# Nanobody edits against an acidic, partly greasy helical surface of a secretion protein

The target is a secretion protein from Enterobacterales, and the binder is a nanobody. The surface considered here is awkward because negatively charged side chains sit close to hydrophobic ones. A binder must cover the greasy patches without leaving the charges unanswered. Structures and the direction of each change in binding were computed, and neither was confirmed by measurement.

Target sequence: MQRSLYLTFAALTLTLLTGCQHTAKIPQPPVATQLDQLSALLAGTQFLREHCSRTDIPGQDKLQRTALETAEQRGWNTRVADYQQLPAQTETRFQALLQDNTPENEKCATLNRSTARFIAQASAR

Starting nanobody: QVQLVESGGALVQPGGSLRLSCAASGFTVSTFYMRWYRQAPGKEREWVAGMNGGNGKTSYEDSVKGRFTISRDDARNTVYLQMNSLKPEDTAVYYCNVILSRQYWGQGTQVTVSS

This is the structural model for those sequences.
């Protein structure tokens, strides 16, 4: 059963005091959706580095480690074999960004907004 | 089997020029995004230049713009990095890179800029 509330403050403390509330696990998206989200972050940040003058962004190895850490923090199992596809899926999305007809300055602005938190996490590490 | 082999690294004086080569096998360089990276002693590997497959659009790290040029020879399946106006801070091992089903690196070629 999907608990869709935007990451509610889990009531784990209720298990001891009120009896019998089920601890809801947040359902994990399918692995394909997980990889889609991670590859979008990785491709977007690589585009920012290579085409938007964001040379302050950490290198690809550090970005990939941060993406996998983020996935693990979300409770995703990054050790399933499907995750070996992440570099290739990232490159496919990166190529799509290069070929997209949207003006480059607009791509840069959108990607700066959508990846800002991820970049901050990668930079703190 | 995918293989990248860099060559052309040397010791040069500041202001000198070098051309690095990356001979590729197991894939076609003109259909993939090809990159050059470098790693100076004690530093992380950093991106230097890239060339888009197909249309050949190039991009460069800010400190090398106007001095370095990435190019390719499709008949030889080879990517080049022409490096002009070399500076001591360009001293590094230079790596060729491609991502297919996974990421591939060459063994690297040493460039040393010193008087």
């Amino acid at each position: 059963m999907q608990r869709s509330l935007y990451l509610t403050f889990a009531a784990l403390t209720l298990t001891l005091l009120t009896g019998c509330q089920h601890t809801a696990k947040i359902p994990q998206p399918p692995v394909a959706t997980q990889l889609d989200q991670l590859s979008a972050l990785l491709a977007g940040t690589q585009f920012l580095r290579e085409h938007c003058s964001r040379t302050d962004i950490p290198g690809q190895d550090k970005l990939q480690r941060t993406a996998l850490e983020t996935a693990e923090q979300r409770g995703w199992n990054t050790r399933v074999a499907d995750y070996q596809q992440l570099p290739a899926q990232t490159e496919t999305r990166f190529q799509a960004l290069l070929q997209d007809n949207t003006p480059e300055n607009e791509k840069c602005a959108t990607l700066n907004r959508s990846t800002a938190r991820f970049i901050a996490q990668a930079s703190a590490r | 089997q995918v293989q990248l082999v860099e060559s052309g690294g040397a010791l040069v004086q500041p202001g000198g020029s070098l051309r690095l080569s990356c001979a590729a096998s197991g894939f076609t360089v003109s259909t993939f995004y090809m990159r050059w990276y470098r790693q100076a002693p004690g530093k992380e590997r950093e991106w230097v230049a890239g060339m888009n497959g197909g249309n050949g659009k190039t991009s460069y790290e800010d400190s090398v713009k106007g001095r370095f040029t990435i190019s390719r020879d499709d008949a030889r399946n080879t990517v080049y990095l022409q490096m002009n106006s070399l500076k001591p801070e360009d001293t590094a091992v230079y790596y060729c890179n491609v991502i297919l089903s996974r990421q591939y690196w060459g063994q690297g070629t040493q460039v040393t800029v010193s008087s």

Residues are numbered sequentially along each chain, not by an antibody scheme. On the target, E50, E91 and E104 lie in helices near F94 and L98, while D61 lies in a helix beside a loop. The starting nanobody had no reliably modelled placement on this surface, so it served as the first template without a contact map. Each variant below was compared with the template of the moment.

## S101N

In CDR3, S101N exchanged one small polar side chain for a slightly larger one. Predicted binding was essentially unchanged, and the template stayed as it was. Neither version had a dependable placement, so no contact could be assigned to either residue.

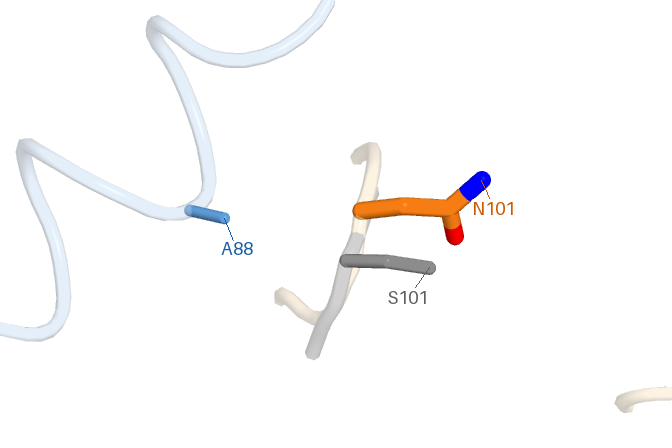
Close-up of S101N, with the old side chain in gray, the new one in orange and target residue A88 in blue. The close-ups each come from a single predicted structure, whose polar contacts are dashed; the text counts only contacts that most of the models share.

## N52Y

N52Y put a large aromatic ring in CDR2 in place of a compact amide. Predicted binding was weaker, and N52 was kept. With no trustworthy pose before or after, the contacts do not explain the loss.

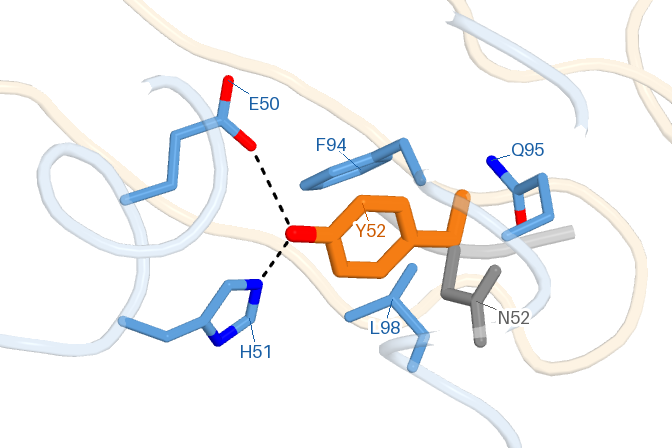
Close-up of N52Y, with target residues E50, H51, F94, Q95 and L98.

## Y33N/R35G

Two CDR1 edits came together: Y33N removed an aromatic ring, and R35G removed a long, positively charged side chain. Predicted binding was weaker, so neither was carried forward. The contacts were again undefined, and the pair cannot be separated.

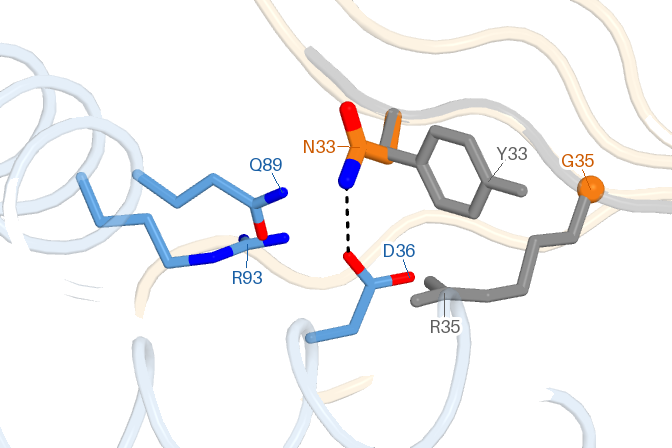
Close-up of Y33N and R35G, with the old binder laid onto the new pose and target residues D36, Q89 and R93.

## I99T/Q103R

This variant changed CDR3 twice, from isoleucine to the smaller, polar threonine at 99 and from neutral glutamine to arginine at 103. Predicted binding was far stronger, and both edits entered the template. A defined interface now appeared: T99 packed against target P87 and E91, while R103 formed a salt bridge with D61 and hydrogen-bonded to Q64. The new positive charge opposite D61 probably helped, though the two edits were not separated.

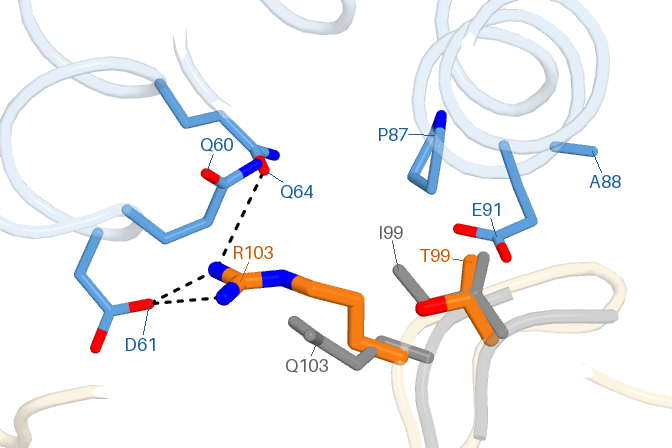
Close-up of I99T and Q103R, with target residues Q60, D61, Q64, P87, A88 and E91.

## L100E

L100E replaced a hydrophobic CDR3 side chain with an acidic one. Predicted binding was far weaker, and L100 was retained. Both residues made only marginal contact with target A88, and N52 even gained packing on L98, so the contacts do not account for the drop. One plausible inference is that another negative charge is unwelcome near an acidic surface.

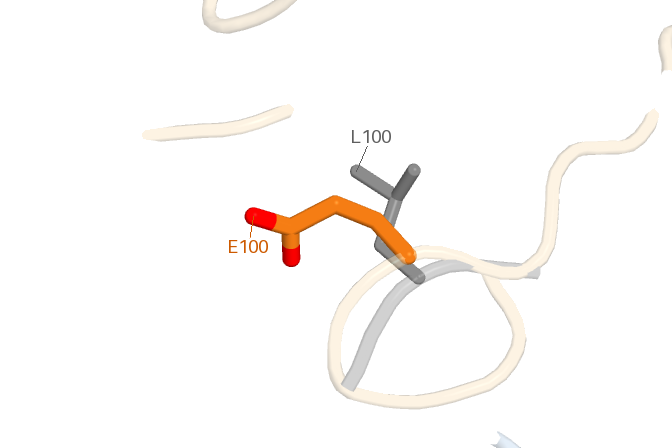
Close-up of L100E, where no target residue is close enough to be drawn.

## Y33N/R35N/K57Y

Here two CDR1 residues became asparagine, and the CDR2 lysine at 57 became tyrosine. Predicted binding was far weaker, and the template held. In it, Y33 hydrogen-bonded to E50 and packed on F94, Q95 and L98; R35 packed on E50 and formed salt bridges with E50 and E91; K57 only grazed E104. The variant had no reliable pose. Losing two positive charges beside acids may have contributed, but the three edits cannot be ranked.

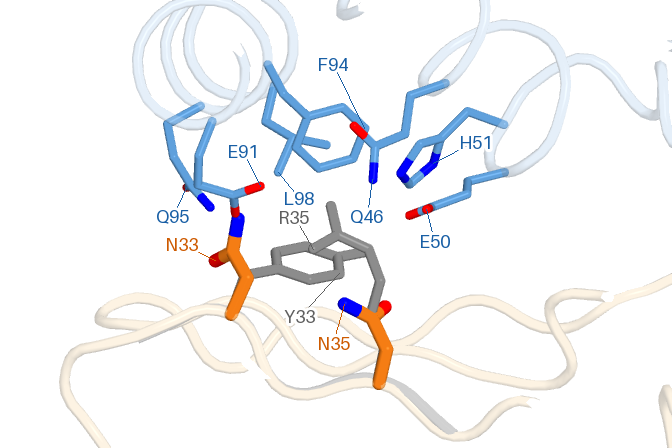
Close-up of Y33N and R35N, with the variant laid onto the earlier design's pose and target residues Q46, E50, H51, E91, F94, Q95 and L98.

## T99P/S101I/R102M

Three CDR3 positions changed at once, to proline, isoleucine and methionine. Predicted binding was far weaker, and none of the edits was adopted. T99 had packed on P87 and E91, whereas S101 and R102 had made only slight contacts, with Q84 and A88 and with P87 respectively. No dependable contacts remained. Proline's rigidity may have disturbed the loop, but the combination leaves that open.

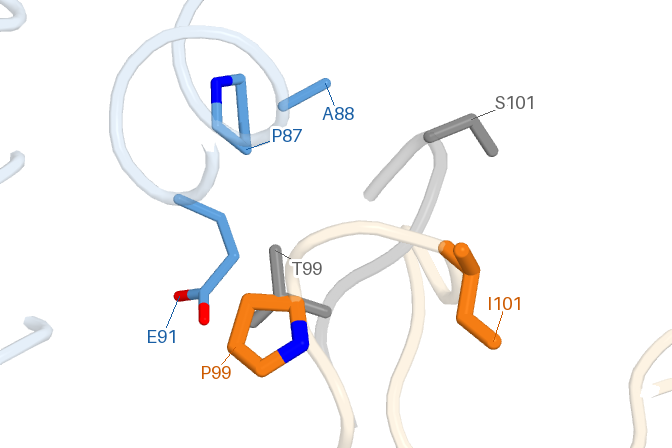
Close-up of T99P and S101I, with target residues P87, A88 and E91.

## Y33S

Y33S was a single CDR1 edit from a large aromatic side chain to a small polar one. Predicted binding was far weaker, so Y33 remained. The tyrosine's hydrogen bond to E50 and its packing on F94, Q95 and L98 gave way to an unreliable placement. Serine can hydrogen-bond but has no ring, which suggests that aromatic bulk matters here.

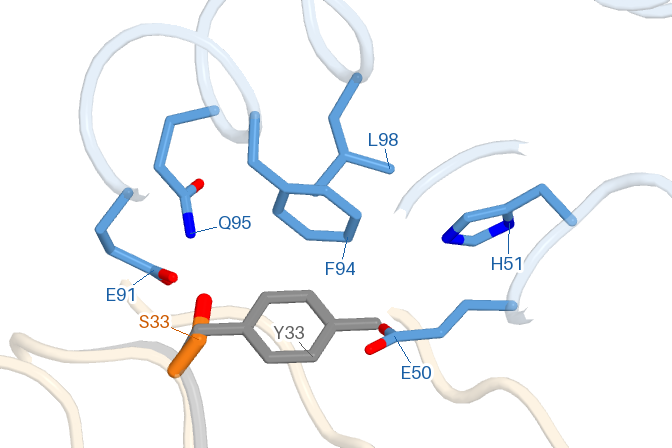
Close-up of Y33S, with the variant laid onto the earlier design's pose and target residues E50, H51, E91, F94, Q95 and L98.

## T99F/L100T/R103D

This CDR3 variant enlarged position 99, made position 100 polar and reversed the charge at 103. Predicted binding was far weaker, and the template was unchanged. Its T99 packing, slight L100 contact with A88 and R103 salt bridge with D61 were no longer reliably present. An aspartate at 103 would be expected to repel D61, although the other two edits may share the blame.

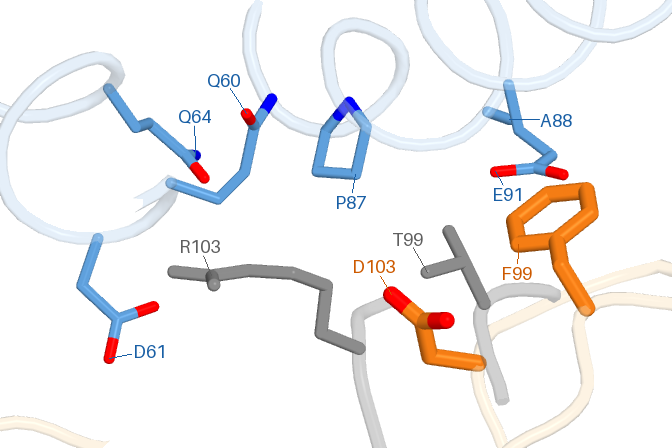
Close-up of T99F and R103D, with target residues Q60, D61, Q64, P87, A88 and E91.

## Y33H

Y33H swapped one aromatic CDR1 side chain for another, smaller and more polar. Predicted binding was stronger, and H33 joined the template. Histidine kept the hydrogen bond to E50 and the packing on F94, but not the contacts with Q95 and L98. Those residues were instead met by N52, while K57 packed on H51. Retaining both a ring and hydrogen-bonding ability is a likely reason the change was tolerated.

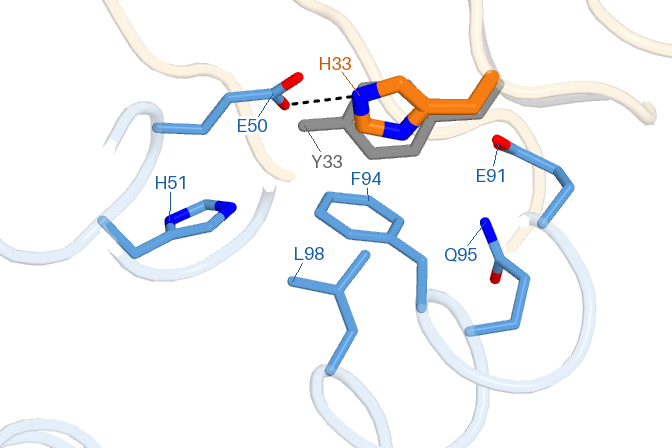
Close-up of Y33H, with target residues E50, H51, E91, F94, Q95 and L98.

## R35V

With R35V, a charged CDR1 side chain became a short hydrophobic one. Predicted binding was far weaker, and R35 stayed. The arginine had packed on E50 and bridged both E50 and E91; the variant had no trustworthy pose. Valine cannot offset either negative charge, a probable cause of the loss.

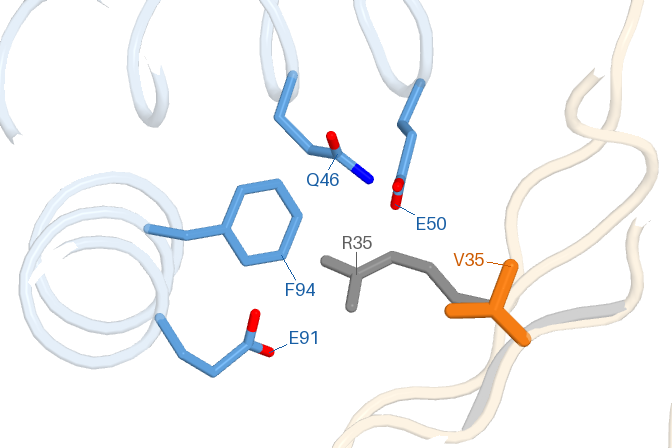
Close-up of R35V, with the variant laid onto the earlier design's pose and target residues Q46, E50, E91 and F94.

## R35K/R102K

Both edits replaced arginine with lysine, one in CDR1 and one in CDR3, preserving positive charge. Predicted binding was nevertheless far weaker, and both arginines were kept. R35 had bridged E50 and E91, while R102 had only brushed P87. Charge alone may not be enough at 35, but the paired edit leaves this uncertain.

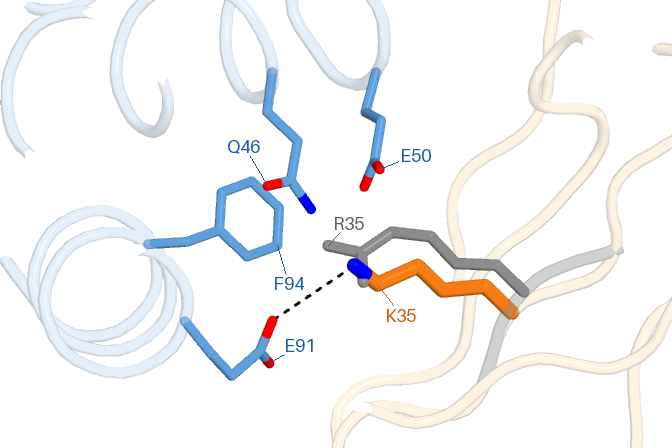
Close-up of R35K, with target residues Q46, E50, E91 and F94.

## S59N/T99R/R102L

This variant combined a CDR2 edit, S59N, with two in CDR3, T99R and R102L. Predicted binding was far weaker, and the template was retained. Locally, contacts seemed to improve: N59 hydrogen-bonded to the backbone of E50, and R99 bridged E91, hydrogen-bonded to Q46 and packed on P87, T90 and E91. L102 still only touched P87. Elsewhere, N52 lost its packing on L98 and K57 its packing on H51. These losses seem too modest to explain so large a drop.

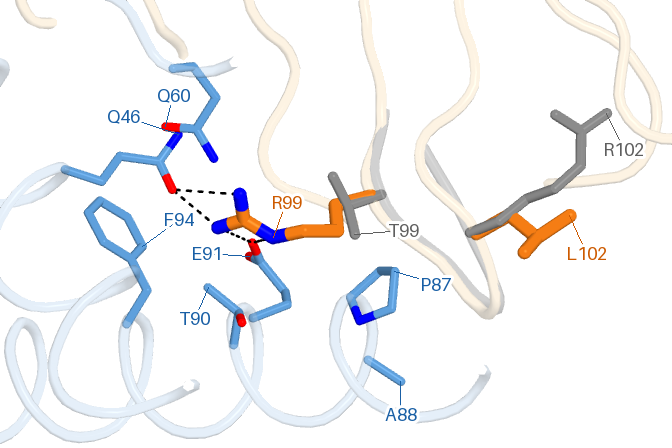
Close-up of T99R and R102L, with target residues Q46, Q60, P87, A88, T90, E91 and F94.

## H33K/S59I

H33K replaced the CDR1 ring with a flexible charged chain, and S59I made a CDR2 position hydrophobic. Predicted binding was far weaker, and neither edit was kept. H33's hydrogen bond to E50 and packing on F94, along with S59's packing on E50, had no reliable counterpart. Loss of the aromatic ring may have mattered, though S59I could also have contributed.

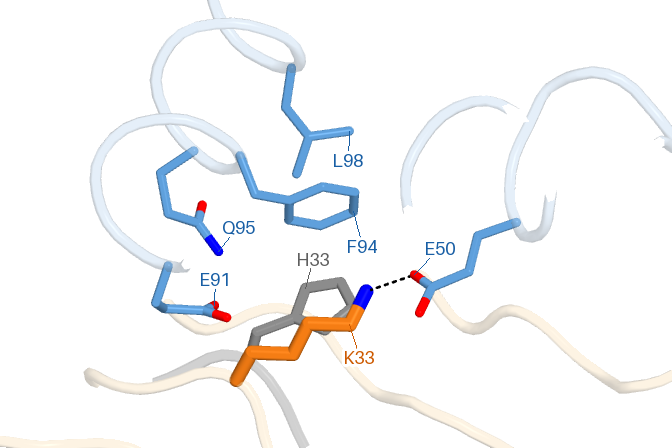
Close-up of H33K, with target residues E50, E91, F94, Q95 and L98.

## R35T

R35T shortened the CDR1 arginine to a neutral, polar side chain. Predicted binding was far weaker, leaving R35 in place. The salt bridges with E50 and E91 were gone, with no dependable pose to replace them. Polarity without a positive charge appears insufficient beside two acids.

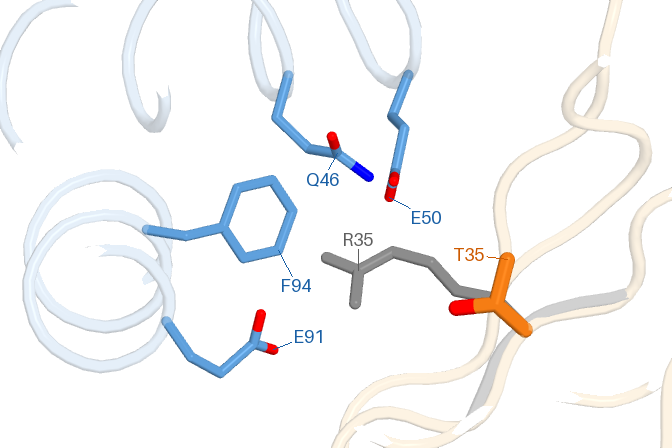
Close-up of R35T, with the variant laid onto the earlier design's pose and target residues Q46, E50, E91 and F94.

## T99K

T99K introduced a long, positively charged side chain in CDR3. Predicted binding was far weaker, and T99 was retained. Threonine's packing on P87 and E91 was not reliably replaced, even though lysine could in principle attract E91. Its greater size is a possible reason.

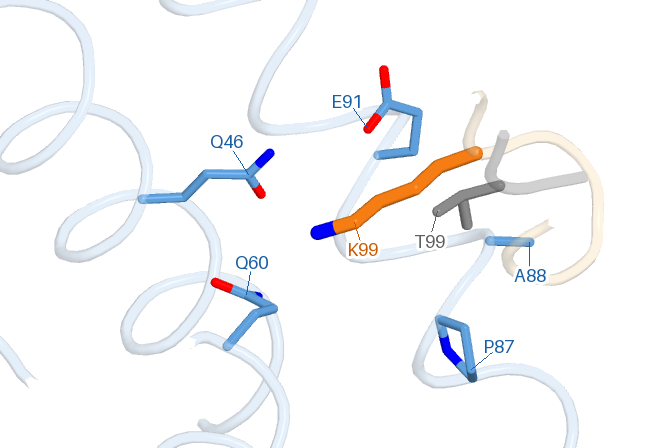
Close-up of T99K, with target residues Q46, Q60, P87, A88 and E91.

## R35H

R35H put a shorter side chain with an aromatic ring at the CDR1 arginine position. Predicted binding was far weaker, and the template did not change. The bridges to E50 and E91 again had no dependable replacement. Histidine is shorter than arginine and usually mostly neutral, which may explain the loss.

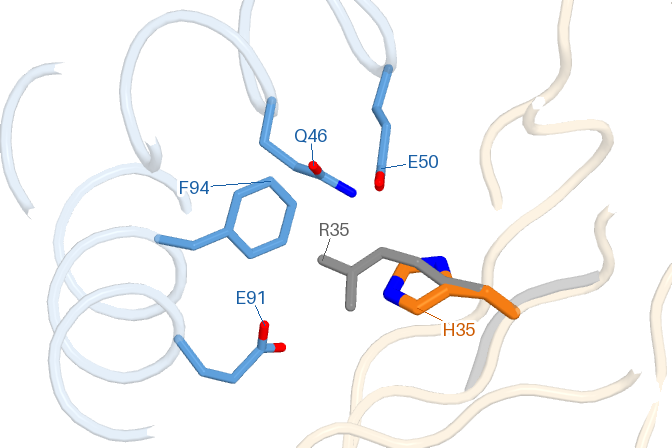
Close-up of R35H, with the variant laid onto the earlier design's pose and target residues Q46, E50, E91 and F94.

## N52Y/G54K/K57R

Three CDR2 edits were combined: an aromatic ring at 52, a lysine at 54 and a lysine-to-arginine exchange at 57. Predicted binding was stronger, and all three entered the template. N52 had hydrogen-bonded to Q95 and packed on L98; Y52 hydrogen-bonded to E50 and packed on H51, F94 and L98. R57 kept the salt bridge with E104 but not K57's packing on H51, and position 54 made no steady contact in either form.

Nearby, H33 exchanged its E50 hydrogen bond for packing on E91, and S59 hydrogen-bonded to the E50 backbone. Framework salt bridges from E44 to R65 and from R45 to D61 disappeared. The tyrosine's broader aromatic contact is a reasonable explanation for the gain, but the edits were not isolated.

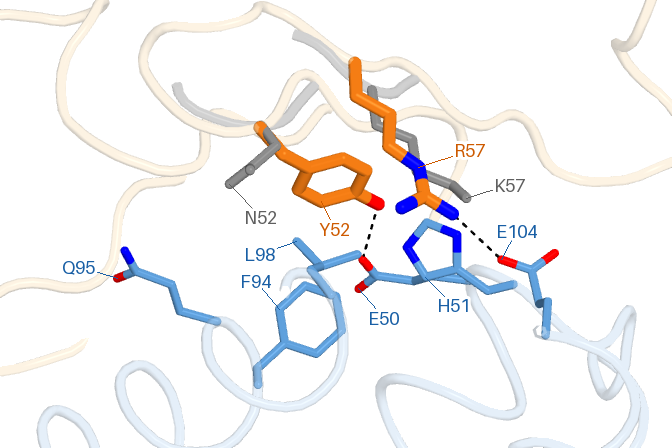
Close-up of N52Y and K57R, with target residues E50, H51, F94, Q95, L98 and E104.

## The resulting design

The N52Y/G54K/K57R variant was the best overall, with predicted binding far stronger than the starting nanobody's and a confidently modelled interface. It also carried I99T, Q103R and Y33H.

Final nanobody: QVQLVESGGALVQPGGSLRLSCAASGFTVSTFHMRWYRQAPGKEREWVAGMYGKNGRTSYEDSVKGRFTISRDDARNTVYLQMNSLKPEDTAVYYCNVTLSRRYWGQGTQVTVSS

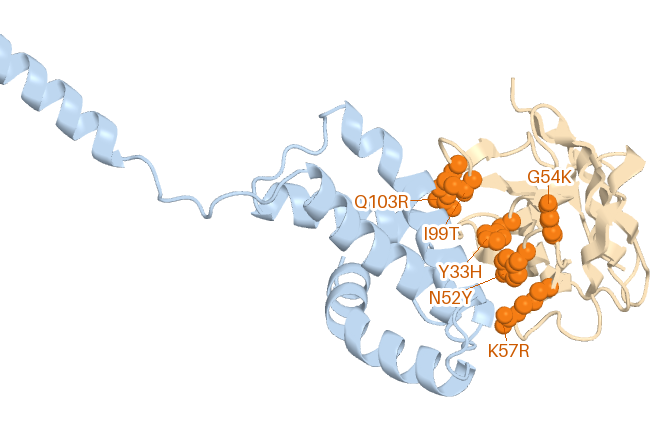
The whole final complex, with the target in pale blue, the binder in pale orange and side chains that differ from the start shown as orange spheres.

## What this target wants from a binder

The predictions favor positive charge placed precisely against the target's acids. Binder R35, facing E50 and E91, is the clearest case: valine, threonine and histidine each failed alone, and lysine failed alongside another edit. R103 suits D61, and R57 suits E104, although both arginines arrived in combinations.

Position 33 favors an aromatic side chain that can also hydrogen-bond. Histidine was predicted to surpass tyrosine, while serine failed alone. At 52, tyrosine can cover H51, F94 and L98, but its benefit came with two other edits, and the same change was unfavorable in the unplaced starting design.

Position 99 favors small, polar threonine against P87 and E91. Lysine failed there alone, and arginine's extra salt bridge did not rescue its combination. L100 is best left hydrophobic despite its slight contact, and S59 is best kept, though its replacements were never isolated.

The predictions therefore advise against adding acids to the CDR3 surface, removing the arginine at 35 or the ring at 33, and enlarging position 99 merely to gain another charge contact.